# An antibody Fv against ribosomal protein L24

The target was protein L24 from Flavobacteriales, a component of the large (50S) ribosomal subunit. Its binding site was a surface of strands and adjoining loops, where exposed hydrophobic side chains lay among several lysines.

Target sequence: MSTIIIGNIHENIKCESFKDPETGRIRVRPLKGQGLPTNLLIECSSKERMAHLEGTKFITENVKVCKKTDGRVYLRAKDQKITKIM

Starting heavy and light variable domains: VH: QVQLQQSGPRLVRPSQTLSLTCAISGDSITNEDFAWSWIRQSPSRGLEWLGRTYYYGIWSNDYAVSVKSRITVNPDTSRNQFTLQLNSVTPEDTALYYCARLDIVFLFLDIWGQGTLVTVSS VL: QSALTQPASVSGSPGQSITISCTGTSSDVGFLNLVSWYQQHPDKAPKVLLYEVSKRASGVSSRFSGSKSGNTASLTISGLQAEDQADYHCSSFTKSATLVFGGGTKLTVL

Backbone model:
């Protein structure tokens, strides 16, 4: 299992929107095969992710591995920006 | 191993519809890791991406602006193939047509068909 | 015409290095790092060499390398060999989720 290192930057991460079944909110997660666990959420512009259909694919310039105060690991998109690619 | 095999007529008259088929072996057209694309090549324009179809829960299409009003790319899941329809062709549509598979994660065309030279003339 | 600009031809001798440029705009080559390079031998379909600017596709020799600065990407072939004689095409994914190609470069090995 690959080690996720807090503070690391991962370039050109492709991601997808989905509806979180527990909260009903639109969330964003990385696509598989990029060296990141797909269960990590990507913090990004809610306006951009809500402007498109659920399941839309996006690209980030990069994401930073971050940790919340409760210890949960997440990814932060640079400038909160995602751009639709499919 | 994945292969793309093209078929279709090589001569089309102006104003008619150009129709080509790309049959997929070794992979499924519903594989959500890939998109299924058409590209053409001519001496005057080089390689030119025309459009793609892809499945992620539902089917979607993206088309190049230059042909968007005339193009349709249709999947056929029962035959594991996809088609190009280009309406109202002119001699400027004469080209070598390729189908190709796009890797959605890394955004490159990894498998190409053999190519079909289509001539549009009277 | 092609959306991306490449030189029409380049030549080199066996063992030399050559570089092929690919110039676009901030909406394609300058948009993130989504440039790919394809090699095409006569009467054959293109074959991917590089993707995401500098990453080599499976089975591609380390003699092929890529870089980008601003709106210009470059393919470098070191240790030039006779079988490298081919057409080379750059492509870029765009901000509008389309794919654009360069006009192609004919490489001659002398």
């Amino acid at each position: 299992m690959s080690t996720i290192i807090i503070g690391n930057i991962h370039e050109n991460i492709k991601c997808e929107s989905f509806k979180d079944p527990e909260t009903g909110r639109i969330r964003v997660r990385p696509l598989k095969g990029q060296g990141l666990p797909t269960n990590l959420l990507i913090e990004c512009s809610s306006k951009e992710r809500m402007a498109h259909l659920e399941g839309t694919k996006f690209i980030t310039e990069n994401v930073k591995v971050c940790k919340k105060t409760d210890g949960r690991v997440y990814l932060r998109a640079k400038d909160q920006k995602i751009t639709k690619i499919m | 191993q994945v292969q793309l095999q093209q078929s279709g007529p090589r001569l089309v008259r102006p104003s008619q519809t150009l129709s080509l088929t790309c049959a997929i072996s070794g992979d499924s057209i519903t594989n959500e890791d890939f998109a299924w694309s058409w590209i053409r090549q001519s001496p005057s324009r080089g390689l030119e991406w025309l459009g793609r179809t892809y499945y992620y829960g539902i089917w979607s299409n993206d088309y190049a602006v230059s042909v968007k009003s005339r193009i349709t790319v249709n999947p056929d899941t029962s035959r594991n193939q996809f088609t190009l329809q280009l309406n109202s062709v002119t001699p400027e549509d004469t080209a070598l047509y390729y189908c190709a598979r796009l890797d959605i994660v890394f955004l490159f065309l990894d498998i190409w068909g053999q190519g079909t030279l289509v001539t549009v003339s009277s | 015409q092609s959306a991306l600009t490449q030189p029409a031809s380049v030549s080199g001798s066996p063992g030399q290095s050559i570089t092929i440029s690919c110039t676009g705009t901030s909406s394609d080559v300058g948009f993130l790092n989504l440039v790919s390079w394809y090699q095409q031998h006569p009467d054959k379909a293109p074959k991917v060499l590089l993707y995401e600017v500098s990453k080599r596709a499976s089975g591609v020799s380390s003699r092929f390398s890529g870089s980008k600065s601003g709106n210009t990407a470059s393919l470098t072939i070191s240790g030039l060999q006779a079988e490298d004689q081919a057409d080379y095409h750059c492509s870029s994914f765009t901000k509008s989720a389309t794919l654009v190609f360069g006009g192609g470069t004919k490489l001659t090995v002398l």

All structures and effects on binding described here were computational predictions, and none was measured. Residues are numbered sequentially along each chain, without an antibody numbering scheme. Binder residues are marked heavy or light, and all others belong to the target.

In the starting model, heavy R52, Y54 and I104 and light F93 gathered around target M86, while heavy L107 and light F93 and A97 met I85. Light L32 and L34 covered I59. Salt bridges joined heavy D33 to K32 and light E52 to K14. Each mutant was made from, and compared with, the best design up to that point, called the parent.

## Target K32 and the surface around M86

Heavy D33E with light F31N left predicted affinity essentially unchanged. The longer glutamate kept the salt bridge to target K32 and also lay against that lysine, while the asparagine gave up the phenylalanine's contact with T83. Either acid appeared able to reach K32. Neither substitution was carried forward.

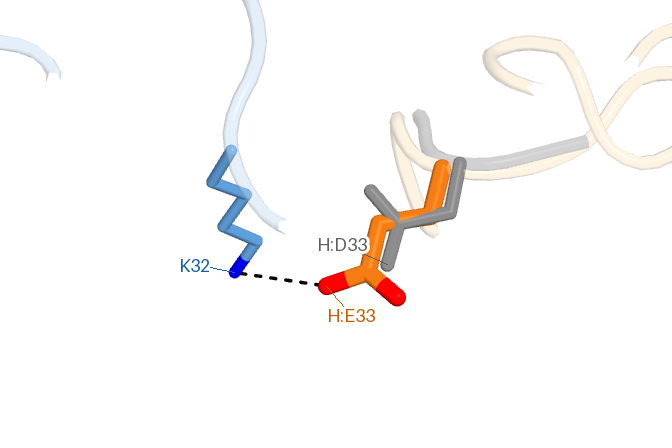
Heavy D33E beside target K32, with the old side chain in gray, the new one in orange and the target in blue. Throughout, dashed lines are the polar contacts of just the one model drawn; a bond that most other predictions lack is treated as absent in the text.

Heavy Y54H left computed binding level with the parent, which was retained. Histidine preserved the tyrosine's contact with target M86 and also reached K57, which heavy I104 no longer touched. A smaller, more polar ring seemed adequate here.

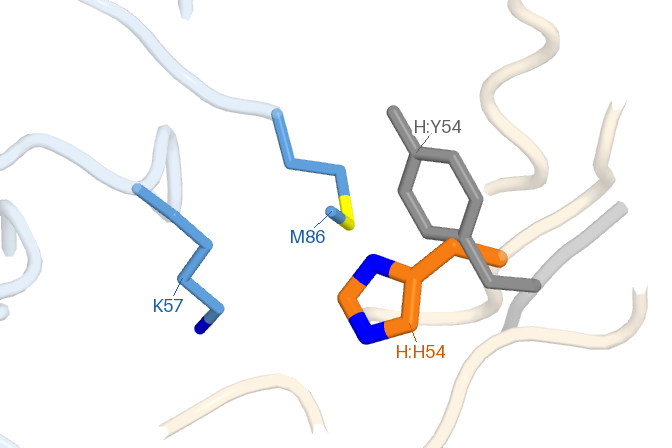
Heavy Y54H with target K57 and M86.

The mutant combining heavy F106E and light F93R was expected to bind about as well as the parent and was set aside. Heavy position 106 stayed peripheral, grazing target K14 instead of G33. Light R93 traded aromatic packing against I85 and M86 for hydrogen bonds to the backbone of K84 and I85. Elsewhere, heavy Y56 changed hydrogen-bond partners and the K32 salt bridge disappeared, so gains and losses may have cancelled.

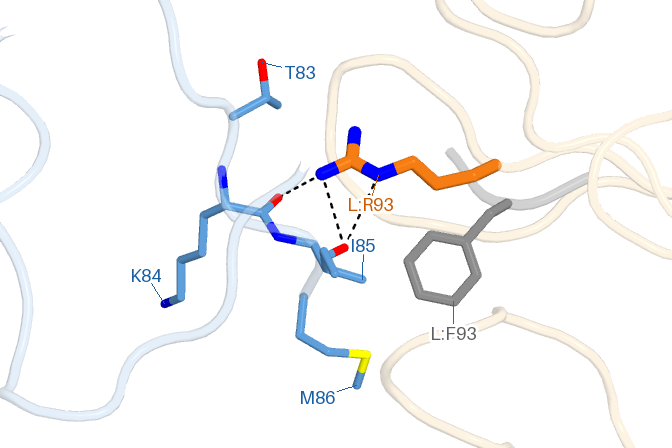
Light F93R with target T83, K84, I85 and M86.

With heavy Y54E and light F31L, predicted binding came out far weaker than for the parent. The original rings had rested on target M86 and T83, respectively, but the mutant could not be placed reliably, leaving no new contacts to interpret. A carboxylate would plausibly be a poor partner for methionine, although the two substitutions were not separated.

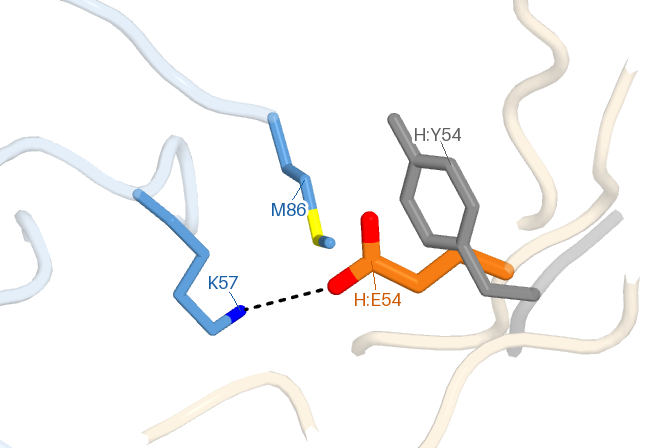
Heavy Y54E with target K57 and M86.

## Heavy CDR3 and the light-chain loops

Heavy F108Y with light V29I produced modelled binding equivalent to that of the parent, which stayed in place. Neither position made a lasting target contact before or after, consistent with conservative changes outside the interface. Heavy Y56 shifted from target E16 and K57 toward E54, and heavy L102 met M86, without net benefit.

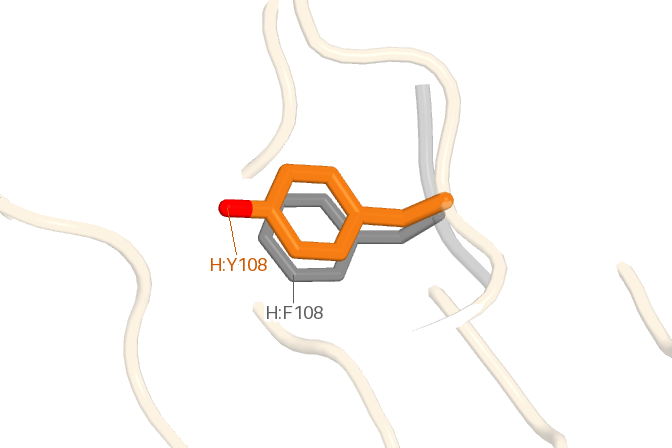
Heavy F108Y, with no target residue near enough to be drawn.

Pairing heavy F106Y with light E52L weakened the predicted interaction. The new tyrosine formed a hydrogen bond to the backbone of target G33, which phenylalanine had only brushed. Leucine, however, could not replace the salt bridge to K14, and packing by heavy I104 on K57 and light F93 on I85 also lapsed. Loss of the charge pair was a likely cause, though it was not tested alone.

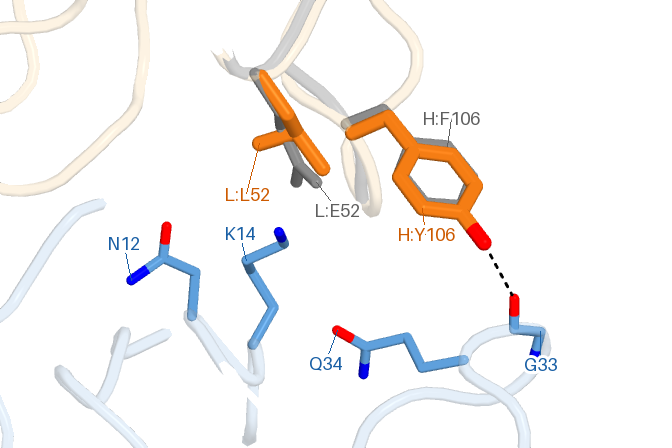
Heavy F106Y and light E52L with target N12, K14, G33 and Q34.

## Heavy CDR2 and the target loop at L53 and E54

Heavy G57L/I58R raised predicted affinity, and this mutant became the parent. Neither original residue had engaged the target steadily. Now leucine lay against target E54, while arginine rested on L53 and hydrogen-bonded to the E54 backbone. Light N33 also gained a hydrogen bond to N12. The pair appeared to extend the interface, with arginine offering both an aliphatic stem for packing and a hydrogen-bond donor at its tip.

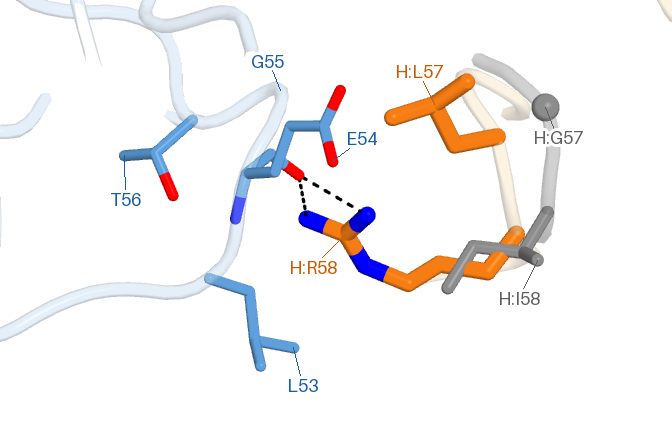
Heavy G57L/I58R with target L53, E54, G55 and T56.

Heavy R58L with light F31L brought computed binding down from that of the new parent. Neither leucine held a steady contact, so the arginine's hold on target L53 and E54 and the phenylalanine's on T83 were both lost. Some packing on M86, I85 and E61 went too. Either substitution could have contributed to the decline.

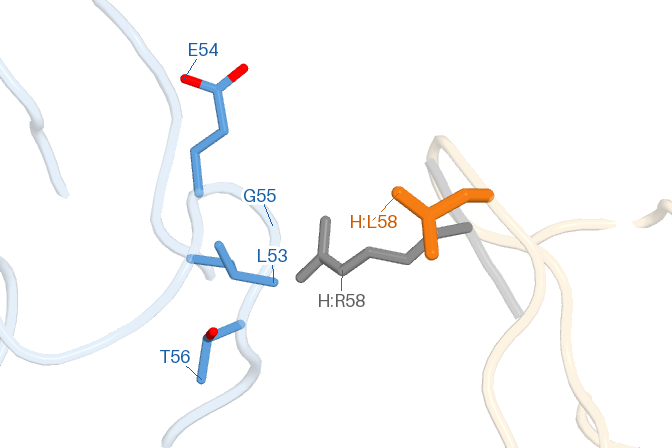
Heavy R58L with target L53, E54, G55 and T56.

The heavy L57Y/R58I mutant was predicted to bind far less avidly than the parent. Tyrosine kept contact with target E54 and added a hydrogen bond to it, but isoleucine scarcely reached L53, and its side chain could not bond to the backbone. Light N33 also lost a hydrogen bond to N12. The tyrosine's new bond apparently could not make up for the arginine, and the bulky ring may have carried its own cost.

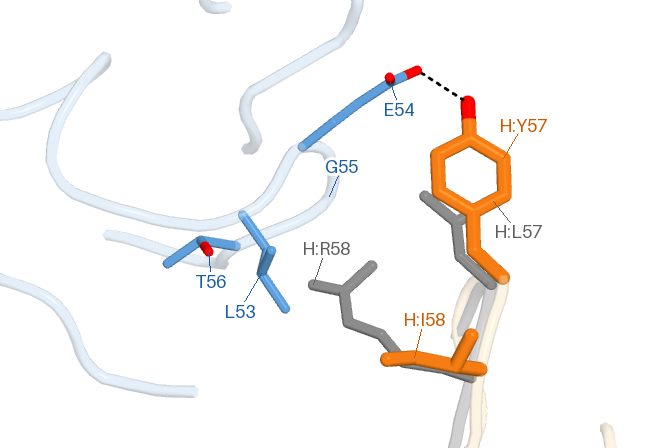
Heavy L57Y/R58I with target L53, E54, G55 and T56.

## The target surface from E54 to E61

With heavy Y54H and light L32G, modelled binding came out stronger, and both substitutions passed into the parent. Histidine maintained the contact with target M86. Glycine gave up the leucine's packing on I59 and E61, and neighbouring light F31 now reached I59, although heavy I104, heavy L107 and light N33 each lost an interaction. Since heavy Y54H alone had been neutral in an earlier background, the glycine was the likelier contributor, perhaps by letting light CDR1 settle differently.

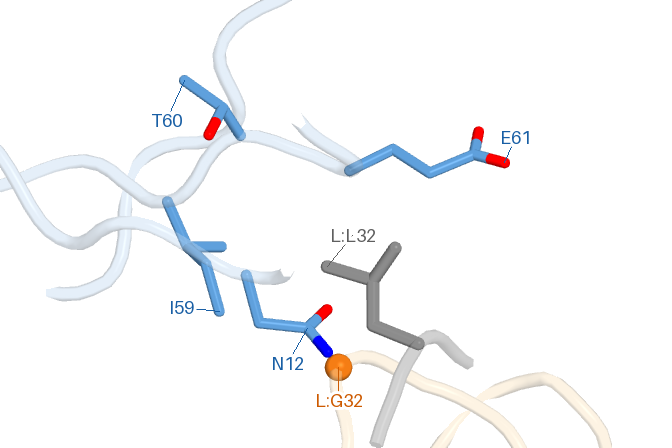
Light L32G with target N12, I59, T60 and E61.

Heavy L57M gave predicted binding equivalent to the parent's and was not kept. Methionine lay against target E54 as leucine had, and no other contact changed. The position seemed to accept either flexible nonpolar side chain.

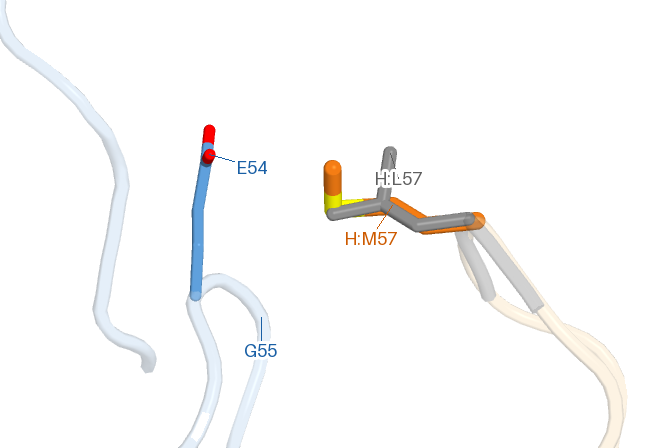
Heavy L57M with target E54 and G55.

Heavy Y56S strengthened the computed interaction and was carried forward. The tyrosine had spread across target E16, G55 and K57, whereas serine made a hydrogen bond to K57. This single substitution suggested that a compact polar group suited this charged patch better than a broad aromatic ring, despite covering less of it.

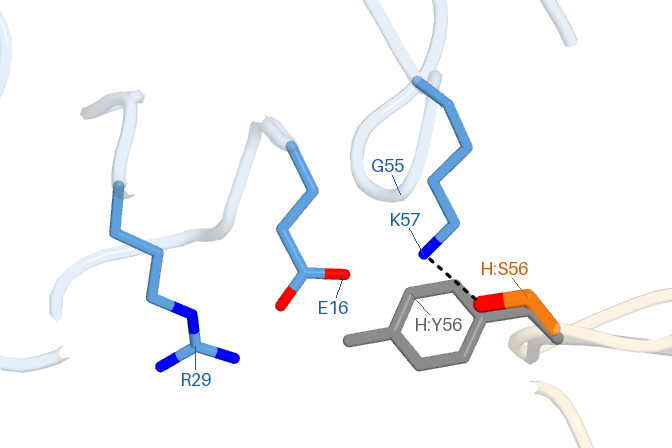
Heavy Y56S with target E16, R29, G55 and K57.

## The hydrophobic side chains of target I59, I85 and L53

Heavy R58M with light L34F sharply lowered predicted affinity. Methionine made only glancing contact with target L53 and lost the bond to the E54 backbone. Phenylalanine retained the leucine's contact with I59 and added K14, while light A97 left I85 and light F93 reached M86. Removing the arginine probably accounted for part of the loss, and the larger ring may also have disturbed the light chain's fit.

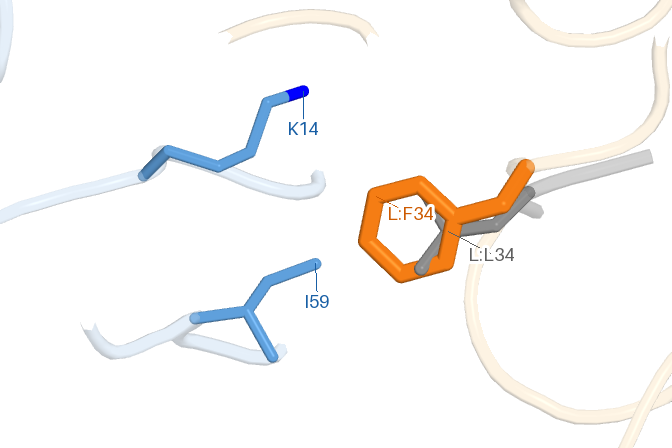
Light L34F with target K14 and I59.

Light A97W sent modelled binding far below that of the parent. Alanine had touched only target I85, whereas tryptophan also reached I59 and hydrogen-bonded to the K84 backbone, and the heavy chain gained contacts with G55 and K57. However, light F31 lost I59 and T83, and light F93 lost I85. The indole appeared to win its place by displacing better-fitted neighbours.

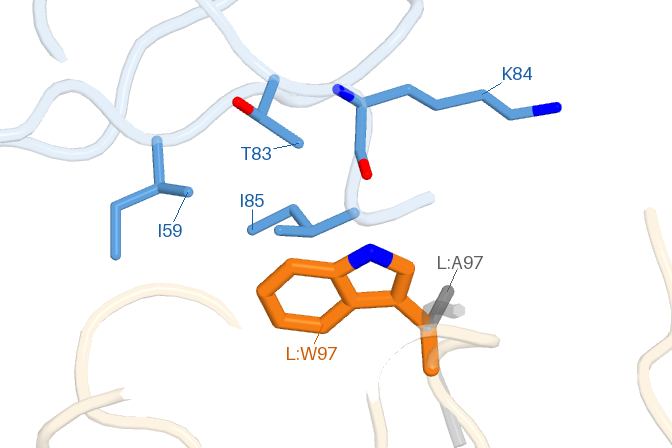
Light A97W with target I59, T83, K84 and I85.

The heavy R58V mutant was expected to bind less avidly than the parent. Valine barely reached target L53 and lacked the bond to the E54 backbone. Gains elsewhere, including a salt bridge from heavy E32 to K57, did not compensate. As a lone substitution, it gave the clearest evidence that the arginine itself mattered.

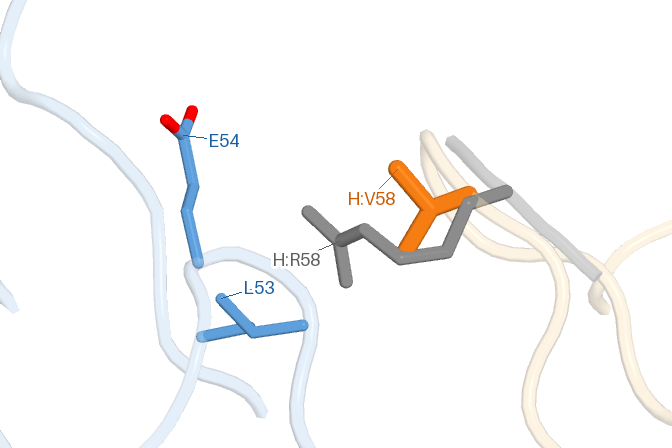
Heavy R58V with target L53 and E54.

## The interface as a whole

The best design carried heavy Y54H/Y56S/G57L/I58R and light L32G. It was predicted to bind far better than the starting Fv, and its interface was modelled with confidence.

Final sequences: VH: QVQLQQSGPRLVRPSQTLSLTCAISGDSITNEDFAWSWIRQSPSRGLEWLGRTHYSLRWSNDYAVSVKSRITVNPDTSRNQFTLQLNSVTPEDTALYYCARLDIVFLFLDIWGQGTLVTVSS VL: QSALTQPASVSGSPGQSITISCTGTSSDVGFGNLVSWYQQHPDKAPKVLLYEVSKRASGVSSRFSGSKSGNTASLTISGLQAEDQADYHCSSFTKSATLVFGGGTKLTVL

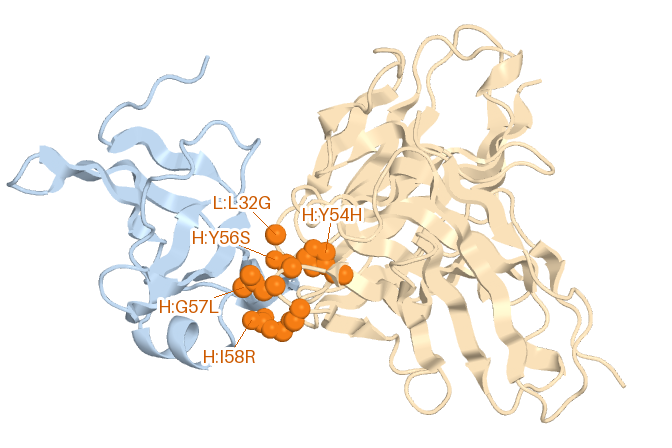
The whole final complex, with the target in pale blue, the binder in pale orange and side chains differing from the start as orange spheres.

The predictions favored a binder that covered target I59, I85 and M86 without crowding them. Light F31 and L34 served I59, light F93 and a small light A97 served I85, and heavy R52, I104 and a ring at heavy position 54 surrounded M86. Glycine at light position 32 appeared to suit this arrangement. Around that centre, acids at heavy position 33 and light position 52 paired with K32 and K14, light N33 bonded to N12, and heavy V105 lay against L31 and Q34 while making a backbone hydrogen bond to K14.

In heavy CDR2, the models preferred a small hydrogen-bonding residue at position 56, leucine or methionine at 57, and arginine at 58 to reach target L53 and the E54 backbone. They disfavored tryptophan at light position 97 and every mutant that replaced heavy R58 with a nonpolar residue. On the weaker evidence of paired substitutions, they also argued against an acid at heavy position 54, a ring at light position 34 and removal of the light E52 charge.